The target was the C-terminal region of a transcriptional regulatory protein from Bacillota.

Target sequence: MKSNLGIKIDYDSHSVYIDGISIDLTPKEFELLYYFVENEGKILSREQILNRVWGYEYLGSPRTVDTHIYRLRIKLGNKADYINAVWGLGYKFEIKK

Starting minibinder sequence: QVSEAEIDRVIDEYFKRYLGIGGEEARRQYAKHPGLFEAIAKAYLRVAELADQLDDDDDDDDEELYEALEAAWDELERAVEEFLAAQ

The two are predicted to dock like this:
């Protein structure tokens, strides 16, 4: 049995599985997770995340990024520690074993 | 004013995941700087309370709630900066 069974993303169906169990993400949460996984190991600034997920023309507060990452982490459960703040720089996704 | 259960929650949800400070070290920091630690804890719990009021959708229609969230995140950042400066 693989002890590090991670997050599985089905891009065609927009489905996400944590340890084989389906979780329900909102469209923004799914796009956030997808962007993080696409850029594993890279620090993504709030501005980069905001532009990629909310779009270049978004006029609201950048704190929506922090709020949605908070919500995403709750839904990831024991995989929440894959998304970590890098204080002063942004957020990074890394699979932990 | 902050319960032990609330402290445990903040250590698990915030210190480990946002600051990389594990439970044992977070408890040592609490003992050394209880006021600074509690300021972070109260600010984080406020963020959590407000975020829990959001519907499970992506709509940003509740401007008052999102303005309160912005202020709560800003306060949390300030509390963390003060805590880090004391390290």
């Amino acid at each position: 049995m693989k002890s590090n069974l991670g997050i599985k993303i089905d891009y065609d169906s927009h489905s996400v599985y944590i340890d084989g169990i389906s979780i329900d993400l909102t469209p923004k949460e799914f796009e956030l997770l997808y962007y993080f996984v696409e850029n594993e190991g890279k620090i993504l600034s709030r501005e980069q995340i905001l532009n990629r997920v909310w779009g270049y023309e978004y006029l609201g507060s950048p704190r929506t990024v922090d709020t949605h990452i908070y919500r995403l982490r709750i839904k990831l459960g024991n995989k929440a520690d894959y998304i970590n703040a890098v204080w002063g720089l942004g957020y990074k996704f890394e699979i932990k074993k | 004013q902050v319960s032990e259960a609330e402290i445990d929650r903040v250590i698990d949800e915030y210190f480990k995941r946002y600051l990389g400070i594990g439970g044992e070290e977070a408890r040592r920091q609490y003992a050394k700087h209880p006021g600074l630690f509690e300021a972070i804890a109260k600010a984080y719990l406020r963020v959590a309370e407000l975020a829990d009021q959001l519907d499970d959708d992506d709509d940003d229609d509740d401007e008052e709630l999102y303005e309160a969230l912005e202020a709560a995140w800003d306060e949390l950042e300030r509390a963390v900066e003060e805590f880090l400066a004391a390290q």

Every structure and binding outcome here was computed, and none was measured.

## Variant 1: L69V

Following L69V, the complex was predicted to be less stable than with the starting design. In binder helix 4, leucine and valine alike only grazed target Thr67. Elsewhere, binder Arg17 and Tyr18 lost hydrogen bonds and Asp56 lost its salt bridge to target Lys75, although the loop gained other contacts. Valine suits helices less well than leucine and may have disturbed the binder's own packing. The starting sequence remained the working design.

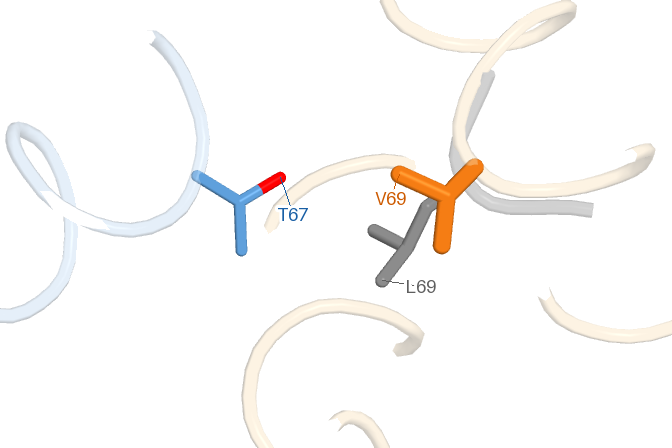
L69V beside target Thr67, with the old side chain in gray, the new one in orange and the target in blue. Throughout, dashed lines are the polar contacts of just the one model drawn; the text counts only contacts that most of the models share.

## Variant 2: E13D+D56E+D58P+E81T

In the E13D+D56E+D58P+E81T variant, predicted recognition of the target was poorer. In the binder's loop, Asp56 had paired with target Arg71 and Lys75, whereas the longer glutamate kept only Lys75. Proline, lacking a carboxylate, gave up the hydrogen bonds from Asp58 to target Thr26 and the Lys28 backbone. Helical positions 13 and 81 had little target contact, so the loop seemed the likelier cause, though no replacement was isolated.

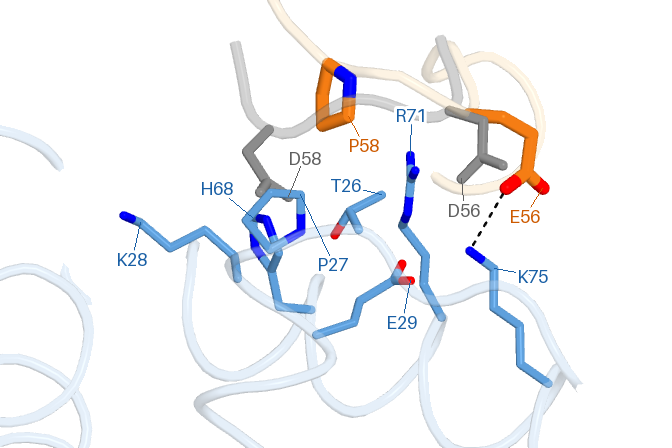
D56E and D58P with target Thr26, Lys28, Arg71, Lys75 and their neighbors.

## Variant 3: E75D

According to the prediction, E75D made the binder about as good at holding the target as before. Neither side chain at this helix 4 position made a lasting target contact, and the charge was conserved. The replacement was not kept.

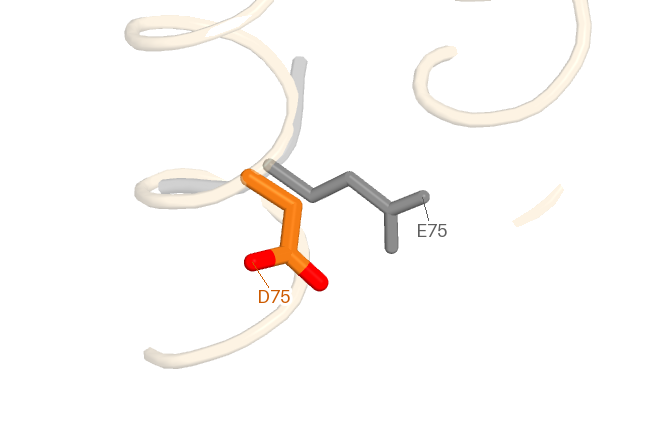
E75D, with no target residue near enough to draw.

## Variant 4: D74Y+E81I

By the model's reckoning, D74Y+E81I gave a weaker binder than the working design. In helix 4, tyrosine exchanged the salt bridge between Asp74 and target Arg63 for a glancing contact, while position 81 stayed at the fringe of target Trp87. The cost of losing that pairing could not be separated from that of introducing two bulky, uncharged side chains.

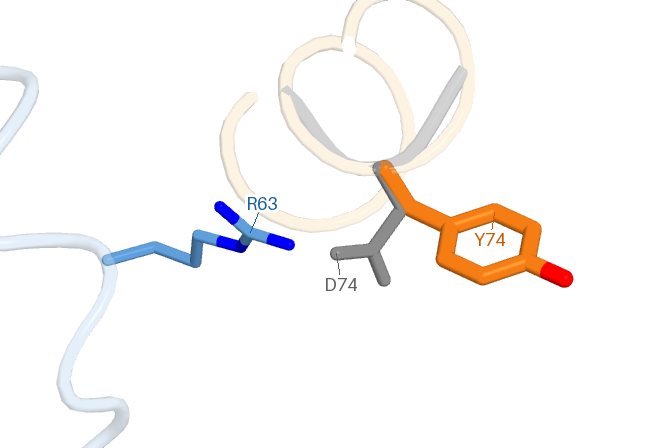
D74Y beside target Arg63.

## Variant 5: D55K+L69A+D74N+E77K

Following D55K+L69A+D74N+E77K, the modelled complex was far less stable. The binder sat differently, with Ala69 against target Tyr70. Helix 4 positions 74 and 77 lost their salt bridges to target Arg63, and loop position 55 lost its backbone hydrogen bond to target Arg71. Removing acids and adding lysines plausibly clashed with this arginine-rich surface, but the individual effects were unresolved.

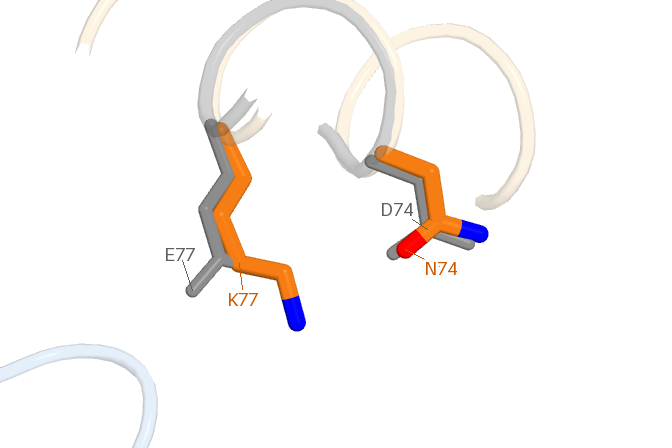
E77K and D74N, with the earlier binder superposed on the variant's pose and no target residue near enough to draw.

## Variant 6: K16L+D52E+D58Q+E77Q

In the K16L+D52E+D58Q+E77Q variant, computed recognition of the target was far poorer. The binder could not be placed reliably, so its new contacts were unknown. Binder Lys16 and Asp52 had been peripheral, whereas Asp58 had held target Thr26 and Lys28, and Glu77 had paired with target Arg63. Turning those two acids into neutral amides may have loosened both sites.

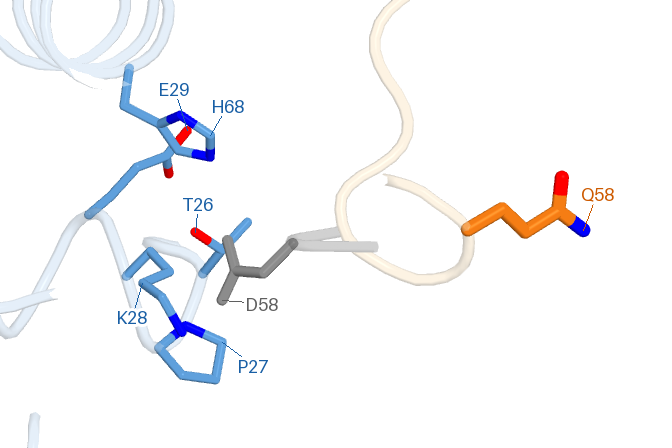
D58Q superposed on the earlier pose, near target Thr26, Pro27, Lys28, Glu29 and His68.

## Variant 7: Y44W+A48Q+D60A+D74S

According to the prediction, Y44W+A48Q+D60A+D74S made the binder worse at holding the target. The enlarged helix 3 residues, Trp44 and Gln48, still rested against target Tyr70. Ser74 lacked the salt bridge to target Arg63, and Ala60 shed faint loop contacts. The binder gained backbone hydrogen bonds to target Arg71 but lost the bond from its Asp58 to the target's Lys28 backbone. Crowding around Tyr70 was one possible explanation.

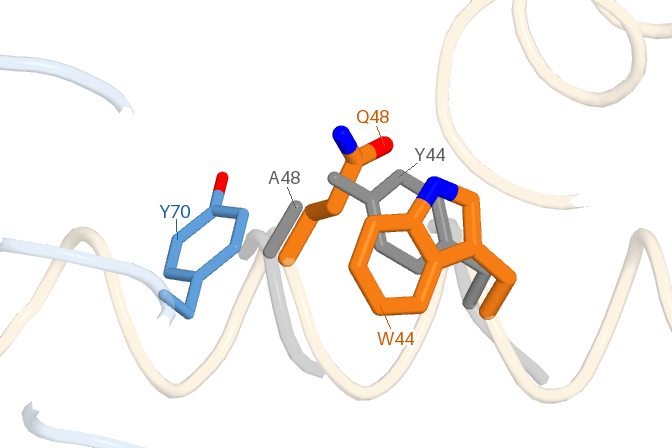
Y44W and A48Q around target Tyr70.

## Variant 8: D55P

By the model's reckoning, D55P gave a stronger binder than the working design. Loop residue Asp55 had made a backbone hydrogen bond to target Arg71, which proline only brushed, so the contacts did not explain the gain. Proline restricts backbone motion and may have steadied the acidic loop. This variant became the working design.

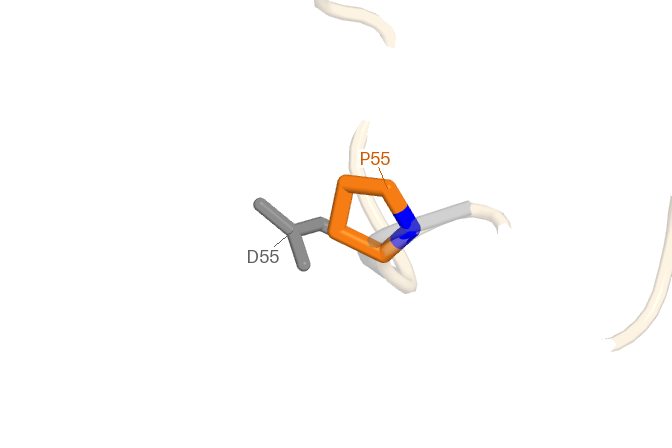
D55P, with no target residue within drawing range.

## Variant 9: R17I+A51I+L54G+L84D

Following R17I+A51I+L54G+L84D, the predicted complex was less stable. In helix 1, Ile17 leaned on target Arg73 but lacked the earlier backbone hydrogen bond to target Ala85. In helix 3, Ile51 reached target Thr67 and Arg71 as well as Tyr70, while loop Gly54 fell out of contact. Target Trp87 lost its packing with binder positions 84 and 19. Aspartate is a poor substitute for leucine against an aromatic ring, which may have contributed.

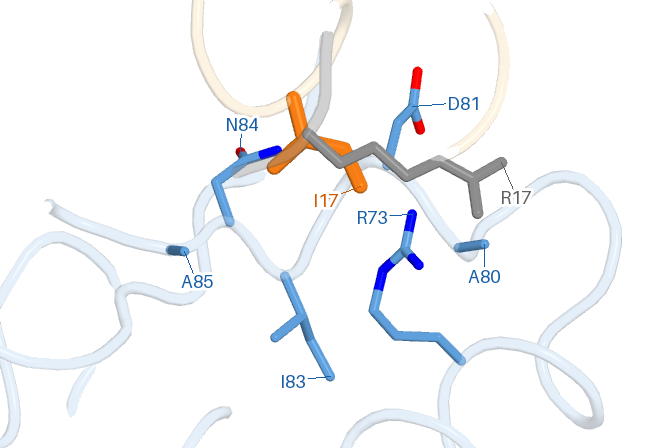
R17I near target Arg73, Ala80, Asp81 and Ile83 to Ala85.

## Variant 10: L69V

With L69V, now alongside Pro55, predicted recognition of the target was far poorer. Contact with target Thr67 stayed marginal. As in variant 1, binder Tyr18 lost its hydrogen bond to target Arg73, and binder Asp56 its salt bridge to target Lys75. These recurring losses suggested that Leu69 helped position other parts of the binder.

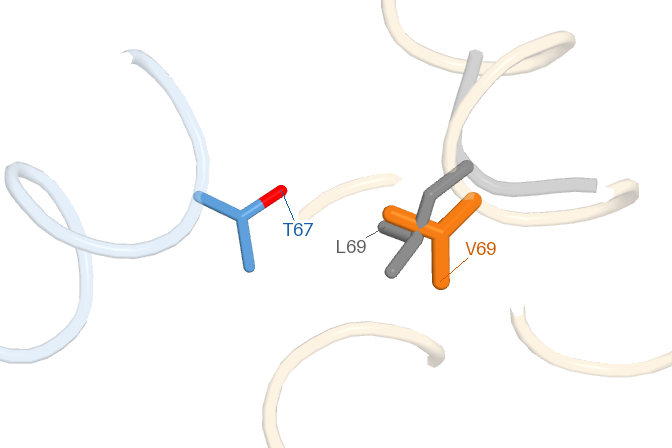
L69V next to target Thr67.

## Variant 11: A48Y

According to the prediction, A48Y made the binder far worse at holding the target. Both alanine and tyrosine at this helix 3 position lay against target Tyr70, so the contacts alone offered no explanation. A space too tight for a large side chain would fit both this result and the Gln48 of variant 7.

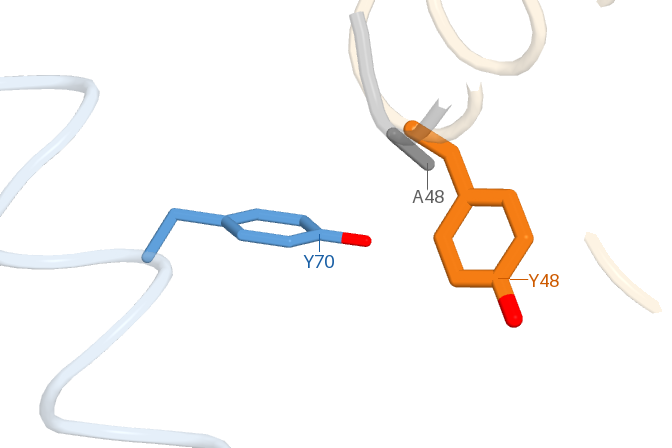
A48Y beside target Tyr70.

## Variant 12: D74I

By the model's reckoning, the D74I variant was about as good a binder as the working design. Isoleucine gave up the salt bridge to target Arg63 and only skimmed that residue. The pairing therefore appeared dispensable, perhaps because binder Glu77 also engaged Arg63. Asp74 was retained.

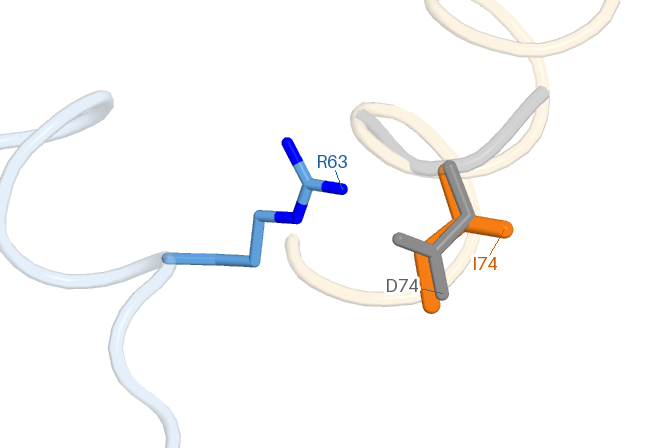
D74I next to target Arg63.

## Variant 13: E77Y

Following E77Y, the computed complex was less stable. In helix 4, tyrosine lay against target Arg63 and Trp87 and added a hydrogen bond to target Arg46. However, the salt bridge to Arg63 disappeared, as did the packing of binder Ala48 against target Tyr70. Negative charge seemed more useful here than extra contact, consistent with the earlier variants containing Lys77 or Gln77.

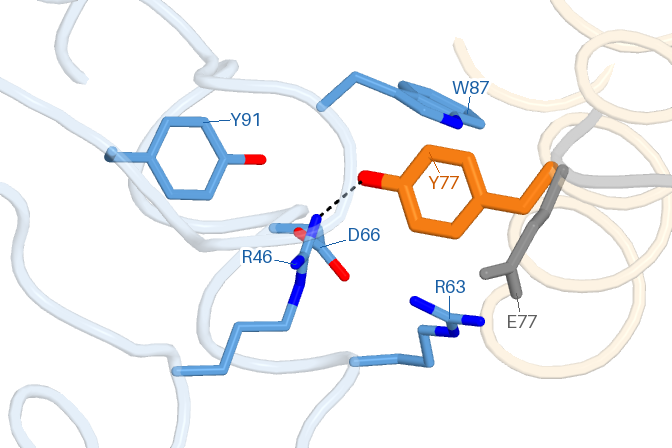
E77Y among target Arg46, Arg63, Asp66, Trp87 and Tyr91.

## Variant 14: A51V+D52N+D56E+E77K

In the A51V+D52N+D56E+E77K variant, predicted recognition of the target was far poorer. No dependable bound arrangement emerged. Previously, helix 3 residues Ala51 and Asp52 had bordered target Tyr70, and loop Asp56 had paired with target Arg71 and Lys75. Reversing the charge of binder Glu77 opposite target Arg63 was a plausible cause, though the other replacements could have contributed.

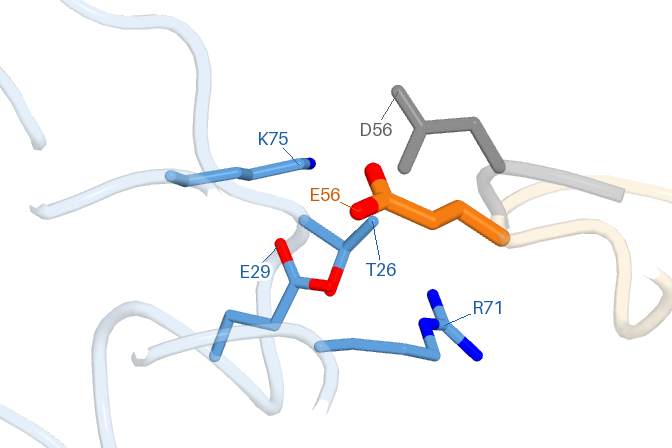
D56E superposed on the earlier pose, near target Thr26, Glu29, Arg71 and Lys75.

## Variant 15: R17Y+Y18D+I21M+E70A

According to the prediction, R17Y+Y18D+I21M+E70A made the binder better at holding the target. In helix 1, Tyr17 kept the backbone hydrogen bond to target Ala85, added one to Asn84, and settled against target Arg73, Ala80 and Asp81. Asp18 formed a salt bridge with Arg73 where tyrosine had made a hydrogen bond, and it also bonded to the Ala85 backbone while giving up target Tyr91.

Binder Met21 made no lasting target contact, and Ala70 kept target Arg63 but released Ser61. Binder Arg9 gained a hydrogen bond to target Tyr70, while binder Leu19 left target Trp87. Removing a positive charge and adding a negative one near Arg73 probably helped, though neither was tested alone. All four replacements joined Pro55 in the working design.

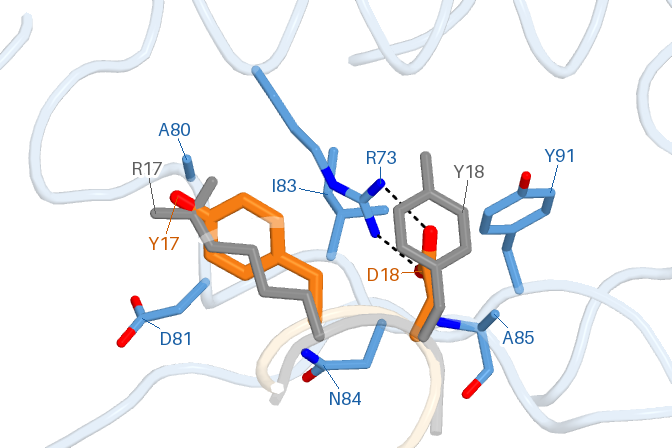
R17Y and Y18D with target Arg73, Ala80, Asp81, Ile83 to Ala85 and Tyr91.

## Variant 16: G23P+V80A

By the model's reckoning, G23P+V80A gave a stronger binder than the working design. Position 23, in helix 2, made no lasting target contact before or after. In helix 4, Ala80 lay against target Trp87 as valine had, and binder Leu19 returned to that ring. The smaller alanine may have made room, or proline may have stiffened the start of helix 2. Both replacements were kept.

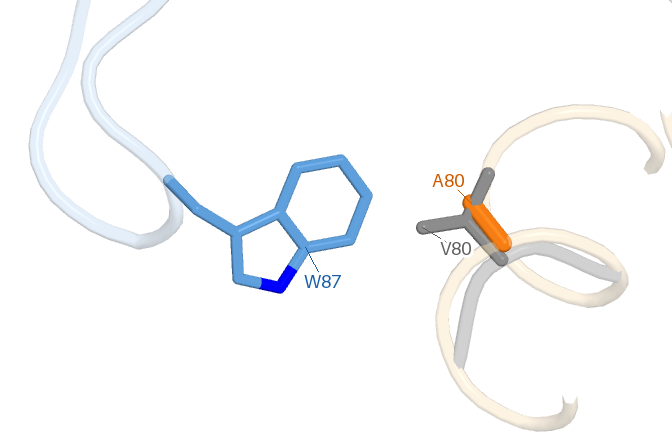
V80A beside target Trp87.

## What the target wanted

The best design was variant 16, carrying R17Y+Y18D+I21M+G23P+D55P+E70A+V80A, and it was predicted to bind far better than the start.

Final sequence: QVSEAEIDRVIDEYFKYDLGMGPEEARRQYAKHPGLFEAIAKAYLRVAELADQLPDDDDDDDEELYEALAAAWDELERAAEEFLAAQ

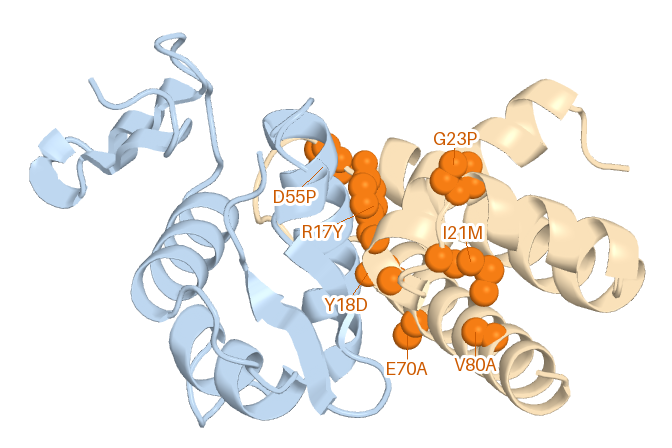
The whole final complex, with the target in pale blue, the binder in pale orange and side chains that differ from the start as orange spheres.

The predictions favored acidic side chains facing the target's basic residues: binder Asp18 at Arg73, Glu77 at Arg63, and Asp56 at Arg71 and Lys75. The favored loop also had Asp58 hydrogen bonding to target Thr26 and Lys28, and a proline at position 55.

Aromatic and nonpolar residues supplied the modelled packing. Binder Tyr17 lay along target Arg73, while binder Tyr44 and the small Ala48 and Ala51 met target Tyr70. Binder Leu19, Ala80 and Leu84 gathered around target Trp87. Binder Trp73 spanned target Arg63, Asp66, Thr67 and Tyr70, although its importance was never tested.

The predictions tolerated isoleucine at binder position 74 and aspartate at 75. They disfavored bulk at 48, valine at 69 and loss of the acid at 77. Less certainly, since the evidence came from combined replacements, they also disfavored altering binder Asp56 or Asp58, or putting a charge in place of Leu84.